Engineer: The target is a DUF4878 domain-containing protein from Stigmatella: MTPCRFARGLLWPRSSAMRPAMPLLVLTLLALAGCGQSTPVAAYETFHAQVQKRDYKKAYAALSQATRDGVARQGEAVLKASGGAVKAEPYELFFSNSALPPDVTEVTLLREEGDKATVRVLFSGQTREVRLVREASEWKIDLSDSIKP

The starting minibinder is: MSEEERRSRERLFELVRKYLRLVLEGASREELEEVIREMREAAPFVQPPELFEEILAILKKFGSEDGTPLEYQQ

Analyst: Every structure and binding outcome here is computed rather than measured.

Engineer: Binder Val23 touches target Ser96, binder Leu24 meets target Tyr56, Tyr91 and Glu92, and binder Pro69 rests on target Ser98. Do V23Q, L24F and P69N together strengthen predicted binding?

Analyst: No, predicted binding weakens, so the starting design remains the parent. The mutant has no reliable pose, leaving the cause unclear.

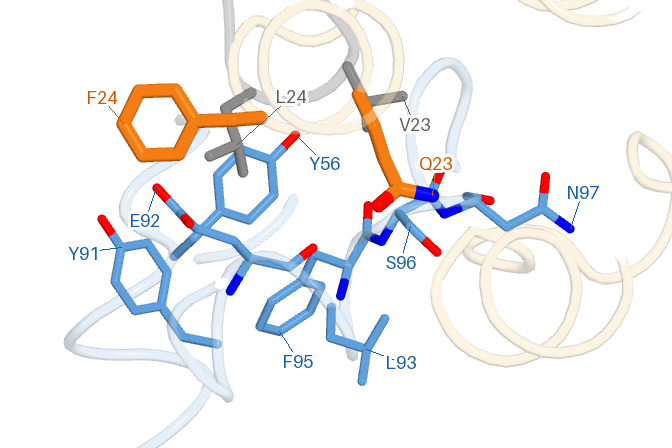
L24F and V23Q overlaid on the parent's pose near target Tyr56, Tyr91 and Ser96, with old side chains gray, new ones orange and target residues blue. Dashes in these pictures mark polar contacts in a single prediction; the text goes by what most predictions agree on, which may be fewer bonds.

Engineer: Tyr19, in the binder's first helix, touches target Ser96 and hydrogen-bonds to its backbone. Leu70, in the binder's tail, contacts target Phe94, Ser146 and Ile147. Would a Y19R, L70I mutant outcompete the parent?

Analyst: Plausibly yes, by a wide predicted margin, and both replacements carry forward. Binder Arg19 hydrogen-bonds to target Asn97, binder Ile70 keeps leucine's partners, and binder Val23 gains target Ser98. Arginine's long, polar side chain may suit this polar stretch, though its effect cannot be separated from isoleucine's.

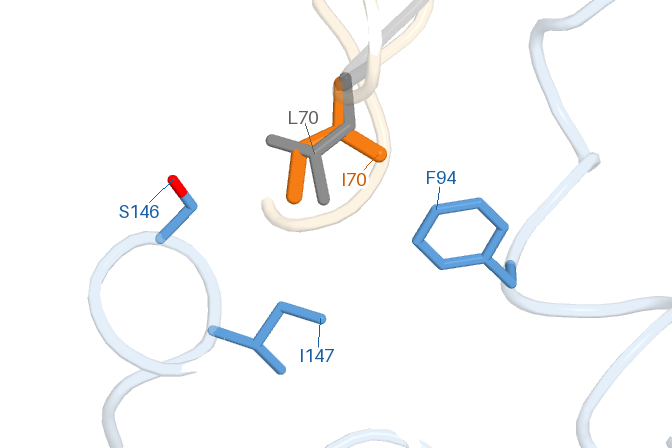
L70I beside target Phe94, Ser146 and Ile147.

Engineer: Binder Val23 now touches target Ser96 and Ser98, while Leu51, in the binder's third helix, meets target Ala81. I'm curious whether V23F with L51Y holds the target more firmly.

Analyst: No, much less firmly in the prediction, so the parent stays. No trustworthy pose emerges. The aromatic rings may be too bulky beside these small target residues, but either replacement could be responsible.

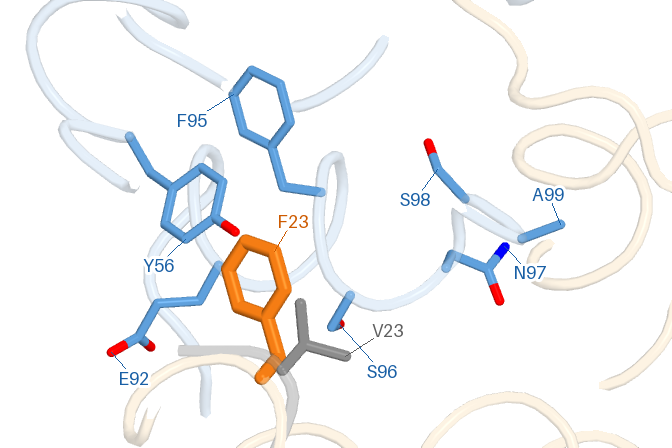
V23F near target Tyr56, Phe95, Ser96 and Ser98.

Engineer: Suppose V23E, L32Y and Q73W are introduced. Besides that same valine, they replace binder Leu32, which touches target Ala99 from the second helix, and binder Gln73, whose backbone hydrogen-bonds to target Arg128. What happens?

Analyst: Binding is expected to weaken sharply, and none is kept. Partly burying a charge at binder position 23 could be costly, but there is no dependable pose to support that inference.

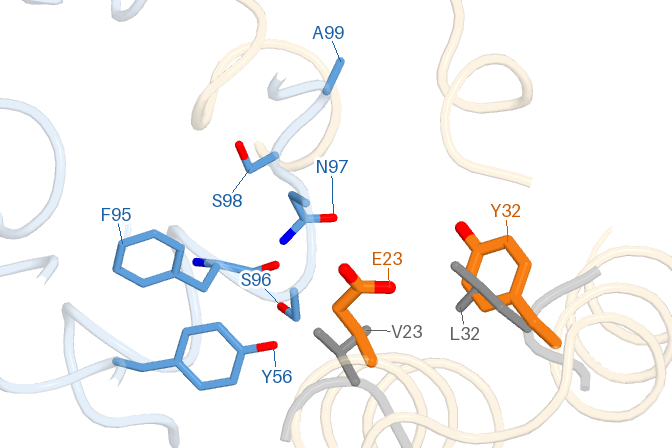
V23E and L32Y near target Ser96, Ser98 and Ala99.

Engineer: Binder Arg17, in the first helix, hydrogen-bonds to the backbone of target Ala85, and binder loop residue Ser28 grazes target Ala99. In what direction, if any, do R17L and S28L move binding?

Analyst: Predicted binding stays about level, and the parent is retained. Binder Leu17 rests against target Val86, while binder Leu28 finds no lasting partner. The pose shifts, adding contacts with target Phe95 and Ser96 but costing binder Lys61 its hydrogen bonds to target Gln74 and Lys148. The gains and losses may cancel.

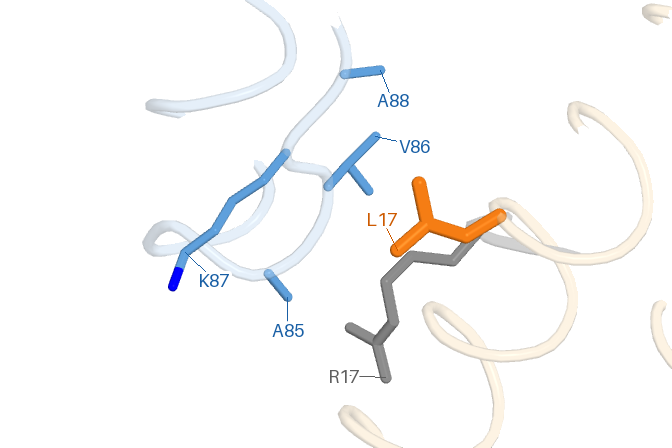
R17L beside target Ala85 and Val86.

Engineer: Binder Ile58, in the third helix, lies against target Gln74, Ala77 and Val78. Would I58T improve our hit when paired with R17V, which replaces the arginine bonded to target Ala85?

Analyst: No, it is a large predicted setback, and both are dropped. The mutant cannot be placed confidently. Threonine is smaller and more polar than isoleucine, so it may cover that largely nonpolar patch poorly, though R17V could contribute.

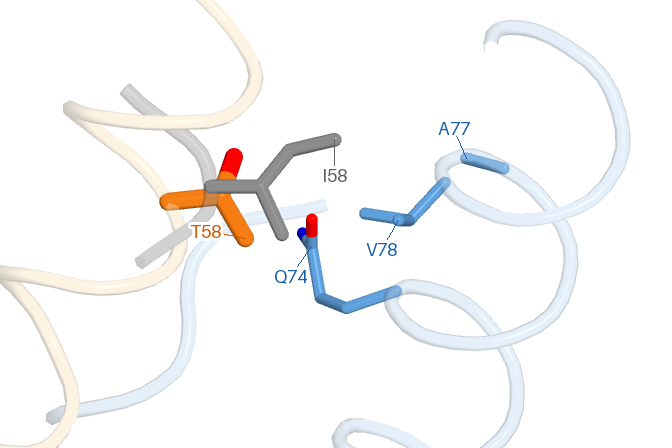
I58T against target Gln74, Ala77 and Val78.

Engineer: Do S28F and I58N bring stronger binding? They replace the binder serine skimming target Ala99 and the same isoleucine on the target helix.

Analyst: No, modelled binding weakens greatly, with no reliable pose, and the parent stands. Another polar residue at binder position 58 fits a need for hydrophobic packing, although again it does not come alone.

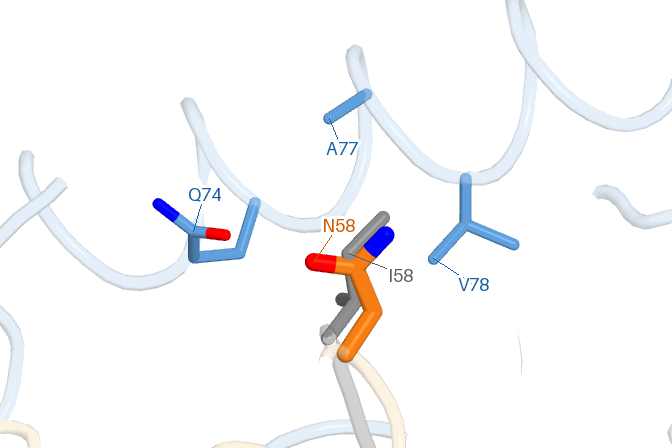
I58N overlaid on the parent's pose beside target Gln74, Ala77 and Val78.

Engineer: Binder Val16 touches target Val86, binder Leu32 touches target Ala99, and binder Ile58 covers target Ala77 and Val78. Would a V16K, L32V, I58Y mutant outcompete the parent?

Analyst: No, it is predicted to lose heavily and is set aside. Its pose is uncertain. Lysine may put charge against a nonpolar surface, and tyrosine may be too large for the isoleucine's space.

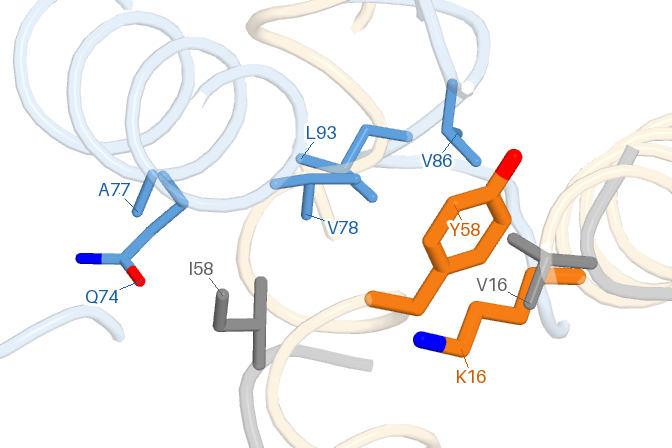
I58Y and V16K overlaid on the parent's pose near target Ala77, Val78 and Val86.

Engineer: Binder Gly26 brushes target Arg54, the backbone of binder Gln73 bonds to target Arg128, and the binder's own Gln74 hydrogen-bonds to target Gln126. I wonder whether G26Y, Q73W and Q74H give a firmer hold.

Analyst: No, the computed hold is far looser, so the parent is unchanged. The added rings may fit these loop positions poorly, but no convincing pose shows what goes amiss.

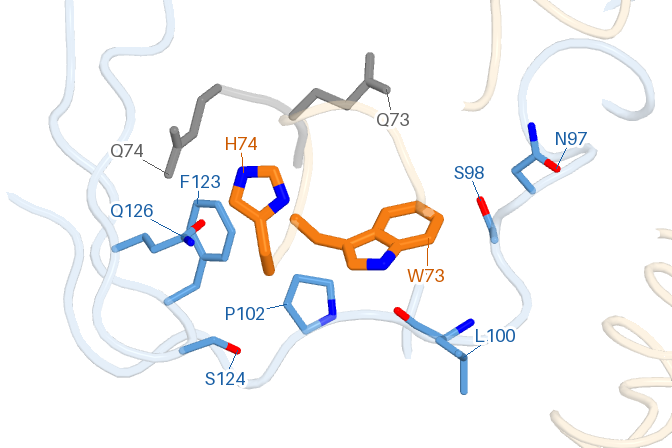
Binder Q74H and Q73W overlaid on the parent's pose near target Pro102, Phe123 and Gln126.

Engineer: Suppose P49K and E71W go in. Pro49, in the binder's third helix, has no stable target contact. Glu71, in its tail, touches target Phe47, Phe94 and Phe95 and hydrogen-bonds to target Ser98. What happens to binding?

Analyst: It is predicted to improve, and this mutant becomes the parent. Binder Trp71 keeps those phenylalanines and adds target Tyr44, Val51 and Leu143. Neighbouring binder Tyr72 switches its hydrogen bond from target His48 to Tyr44. A large aromatic ring probably suits this hydrophobic pocket better than a carboxylate does. Binder Lys49 makes no steady contact, but an indirect contribution remains possible.

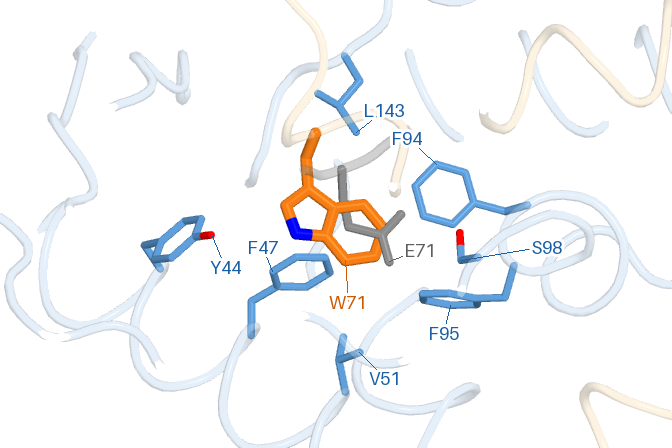
E71W among target Tyr44, Phe47, Val51, Phe94, Phe95 and Leu143.

Engineer: In this parent, binder Leu24 contacts target Tyr91 and Glu92, binder Leu32 meets target Asn97, and binder Gln73 has no consistent partner. Which way do L24G, L32R and Q73N move binding?

Analyst: Steeply upward in the prediction, and all three carry forward. Binder Arg32 hydrogen-bonds to target Tyr56 and the backbone of target Phe95. Binder Gly24 only skims leucine's former partners, and binder Asn73 stays unengaged. Binder Arg19 also gains a bond to the backbone of target Ser96. Arginine's new bonds plausibly help, and glycine may let the first helix settle differently, but their shares are unknown.

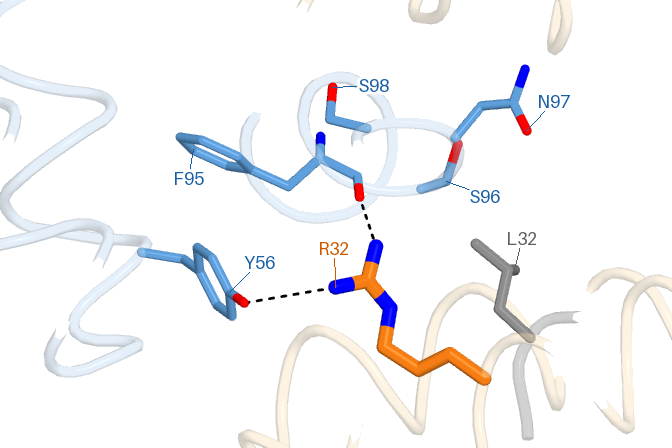
L32R near target Tyr56, Phe95 and Asn97.

Engineer: Binder loop residue Ala27 lightly touches target Arg54. Binder Tyr72 hydrogen-bonds to target Tyr44 and nestles against target Val121, Phe123, Arg128 and Val130. Would swapping to A27L with Y72Q improve our hit?

Analyst: No, that is a predicted setback, so we keep the parent. Binder Gln72 retains only target Phe123, binder Leu27 still just grazes target Arg54, and binder Arg32 loses its hydrogen bonds. New backbone bonds to target Asn97 and Ala99 apparently fail to compensate. Glutamine probably cannot replace the ring's broad packing surface.

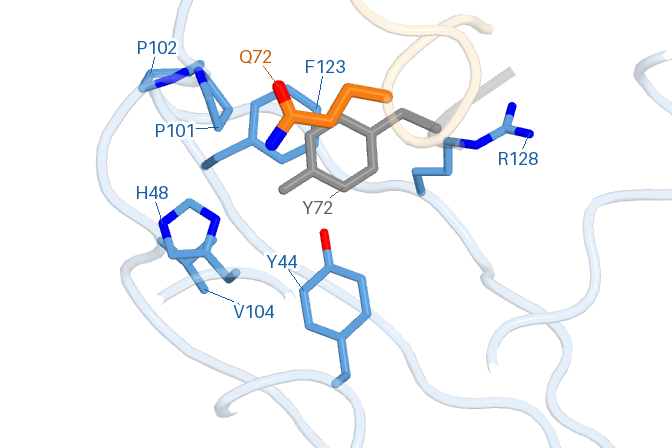
Y72Q near target Tyr44, Phe123 and Arg128.

Engineer: Binder Arg32 bonds to target Tyr56 and Phe95, while Ile55, in the binder's third helix, hardly reaches target Ala81 and Ser82. Do R32M and I55M strengthen binding?

Analyst: No, computed binding weakens, and neither is kept. Binder Met32 touches target Ser96, and binder Met55 reaches target Val78. Methionine cannot donate arginine's hydrogen bonds, which may outweigh the added packing. The tail's contacts also change, with binder Trp71 losing target Val51.

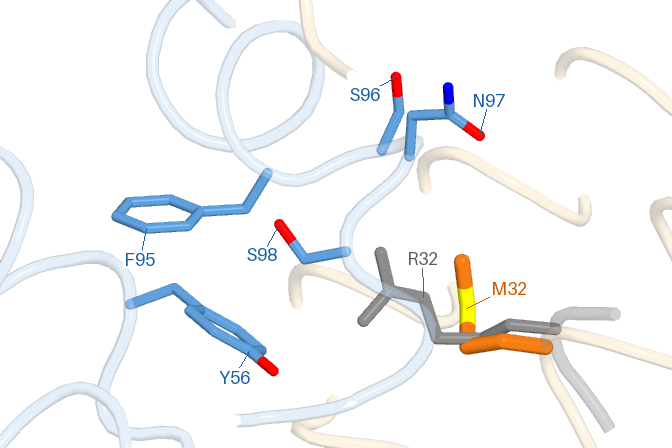
R32M near target Tyr56, Phe95 and Ser96.

Engineer: Binder Ala27 grazes target Arg54, and Leu59, in the binder's third helix, brushes target Leu93, Ser96 and Asn97. Would an A27L, L59M mutant outcompete the parent?

Analyst: No, it is expected to lose by a wide margin, so the parent stays. Binder Leu27 gains a backbone hydrogen bond to target Arg54, and binder Met59 keeps the same faint contacts. Binder Arg32 loses its bond to the backbone of target Phe95, but these modest changes do not readily explain so large a drop.

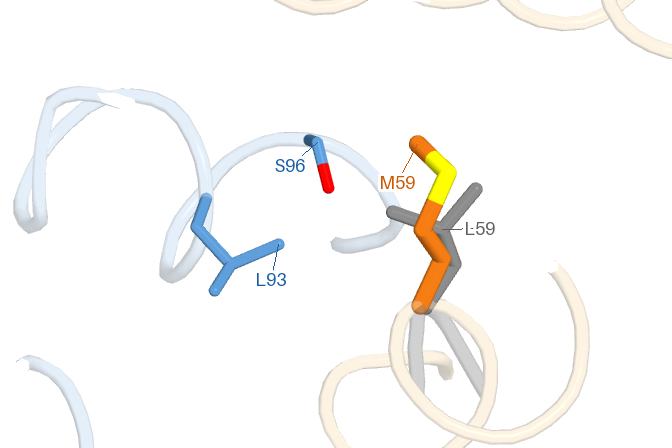
L59M beside target Leu93 and Ser96.

Engineer: I'm curious whether A27E with R32I binds more firmly. These replace the alanine near target Arg54 and the arginine bonded to target Tyr56 and Phe95.

Analyst: No, less firmly as modelled, and both are dropped. Binder Glu27 bonds to target Arg54 through its own backbone. Binder Ile32 rests on target Ser98 without arginine's bonds, and binder Tyr72 loses target Val121, Arg128 and Val130. This again suggests that binder position 32 benefits from a long hydrogen-bond donor.

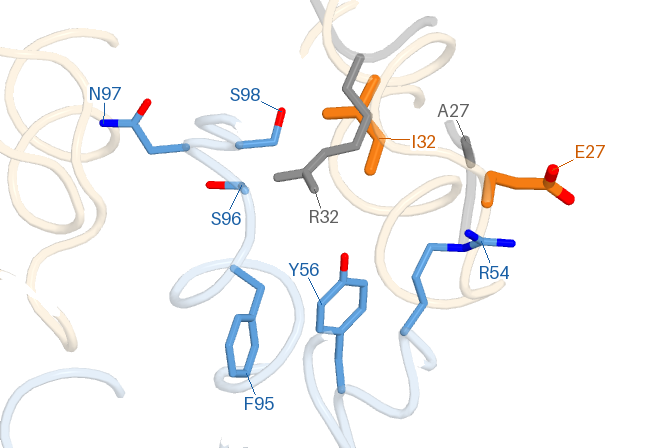
R32I and A27E near target Arg54, Tyr56, Phe95 and Ser98.

Engineer: Binder Arg19 hydrogen-bonds to target Asn97 and the backbone of target Ser96, while binder loop residue Gly67 skims target Ala99. Suppose R19L and G67M are introduced. What follows?

Analyst: Binding is predicted to weaken, so the parent stands. Binder Met67 reaches target Phe94, Leu143, Ser146 and Ile147, but binder Leu19 merely touches target Ser96, and binder Trp71 loses target Phe47. The lost hydrogen bonds may matter, and methionine may crowd the tryptophan's pocket.

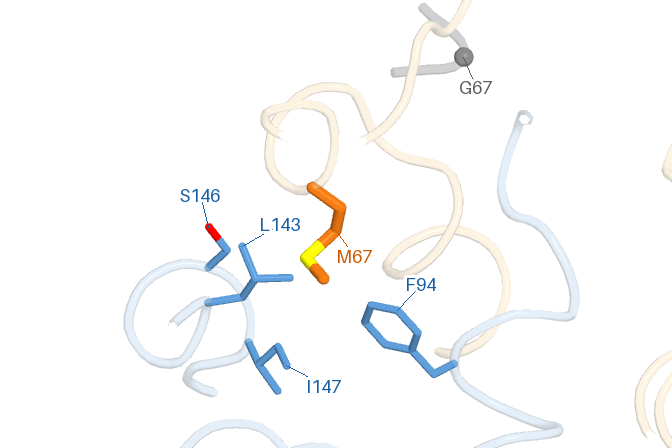
G67M near target Phe94, Leu143, Ser146 and Ile147, with the parent overlaid on the mutant's pose.

Engineer: Which design comes out best overall?

Analyst: The one carrying Y19R, L24G, L32R, P49K, L70I, E71W and Q73N. It has a confidently modelled interface and is predicted to bind far better than the start: MSEEERRSRERLFELVRKRLRLVGEGASREEREEVIREMREAAPFVQPKELFEEILAILKKFGSEDGTPIWYNQ

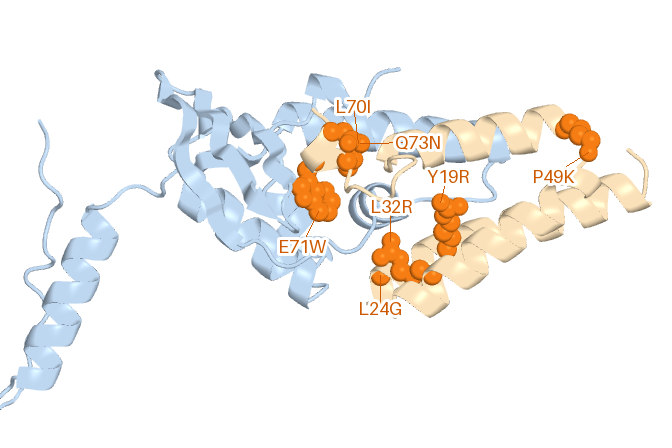
The final complex, with the target pale blue, the binder pale orange and side chains that differ from the start as orange spheres.

Engineer: What does this target want from a binder?

Analyst: The predictions favor an aromatic tail, with binder Trp71 in the pocket around target Phe47, Phe94 and Phe95, and binder Tyr72 spanning target Tyr44 and the nearby strands. They also favor long hydrogen-bond donors: binder Arg19 for target Ser96 and Asn97, and binder Arg32 for target Tyr56 and the Phe95 backbone.

Nonpolar packing supports these contacts. Binder Phe13 and Val16 cover target Val86, binder Ile58 meets target Ala77 and Val78, and binder Phe62 and Ile70 lie against target Phe94.

Because replacements always come in groups, preferences at single positions remain inferences. On the binder, the predictions favor keeping Val23 over larger side chains and Ile58 over polar or aromatic ones, preserving the ring at position 72, and avoiding nonpolar replacements for Arg19 and Arg32.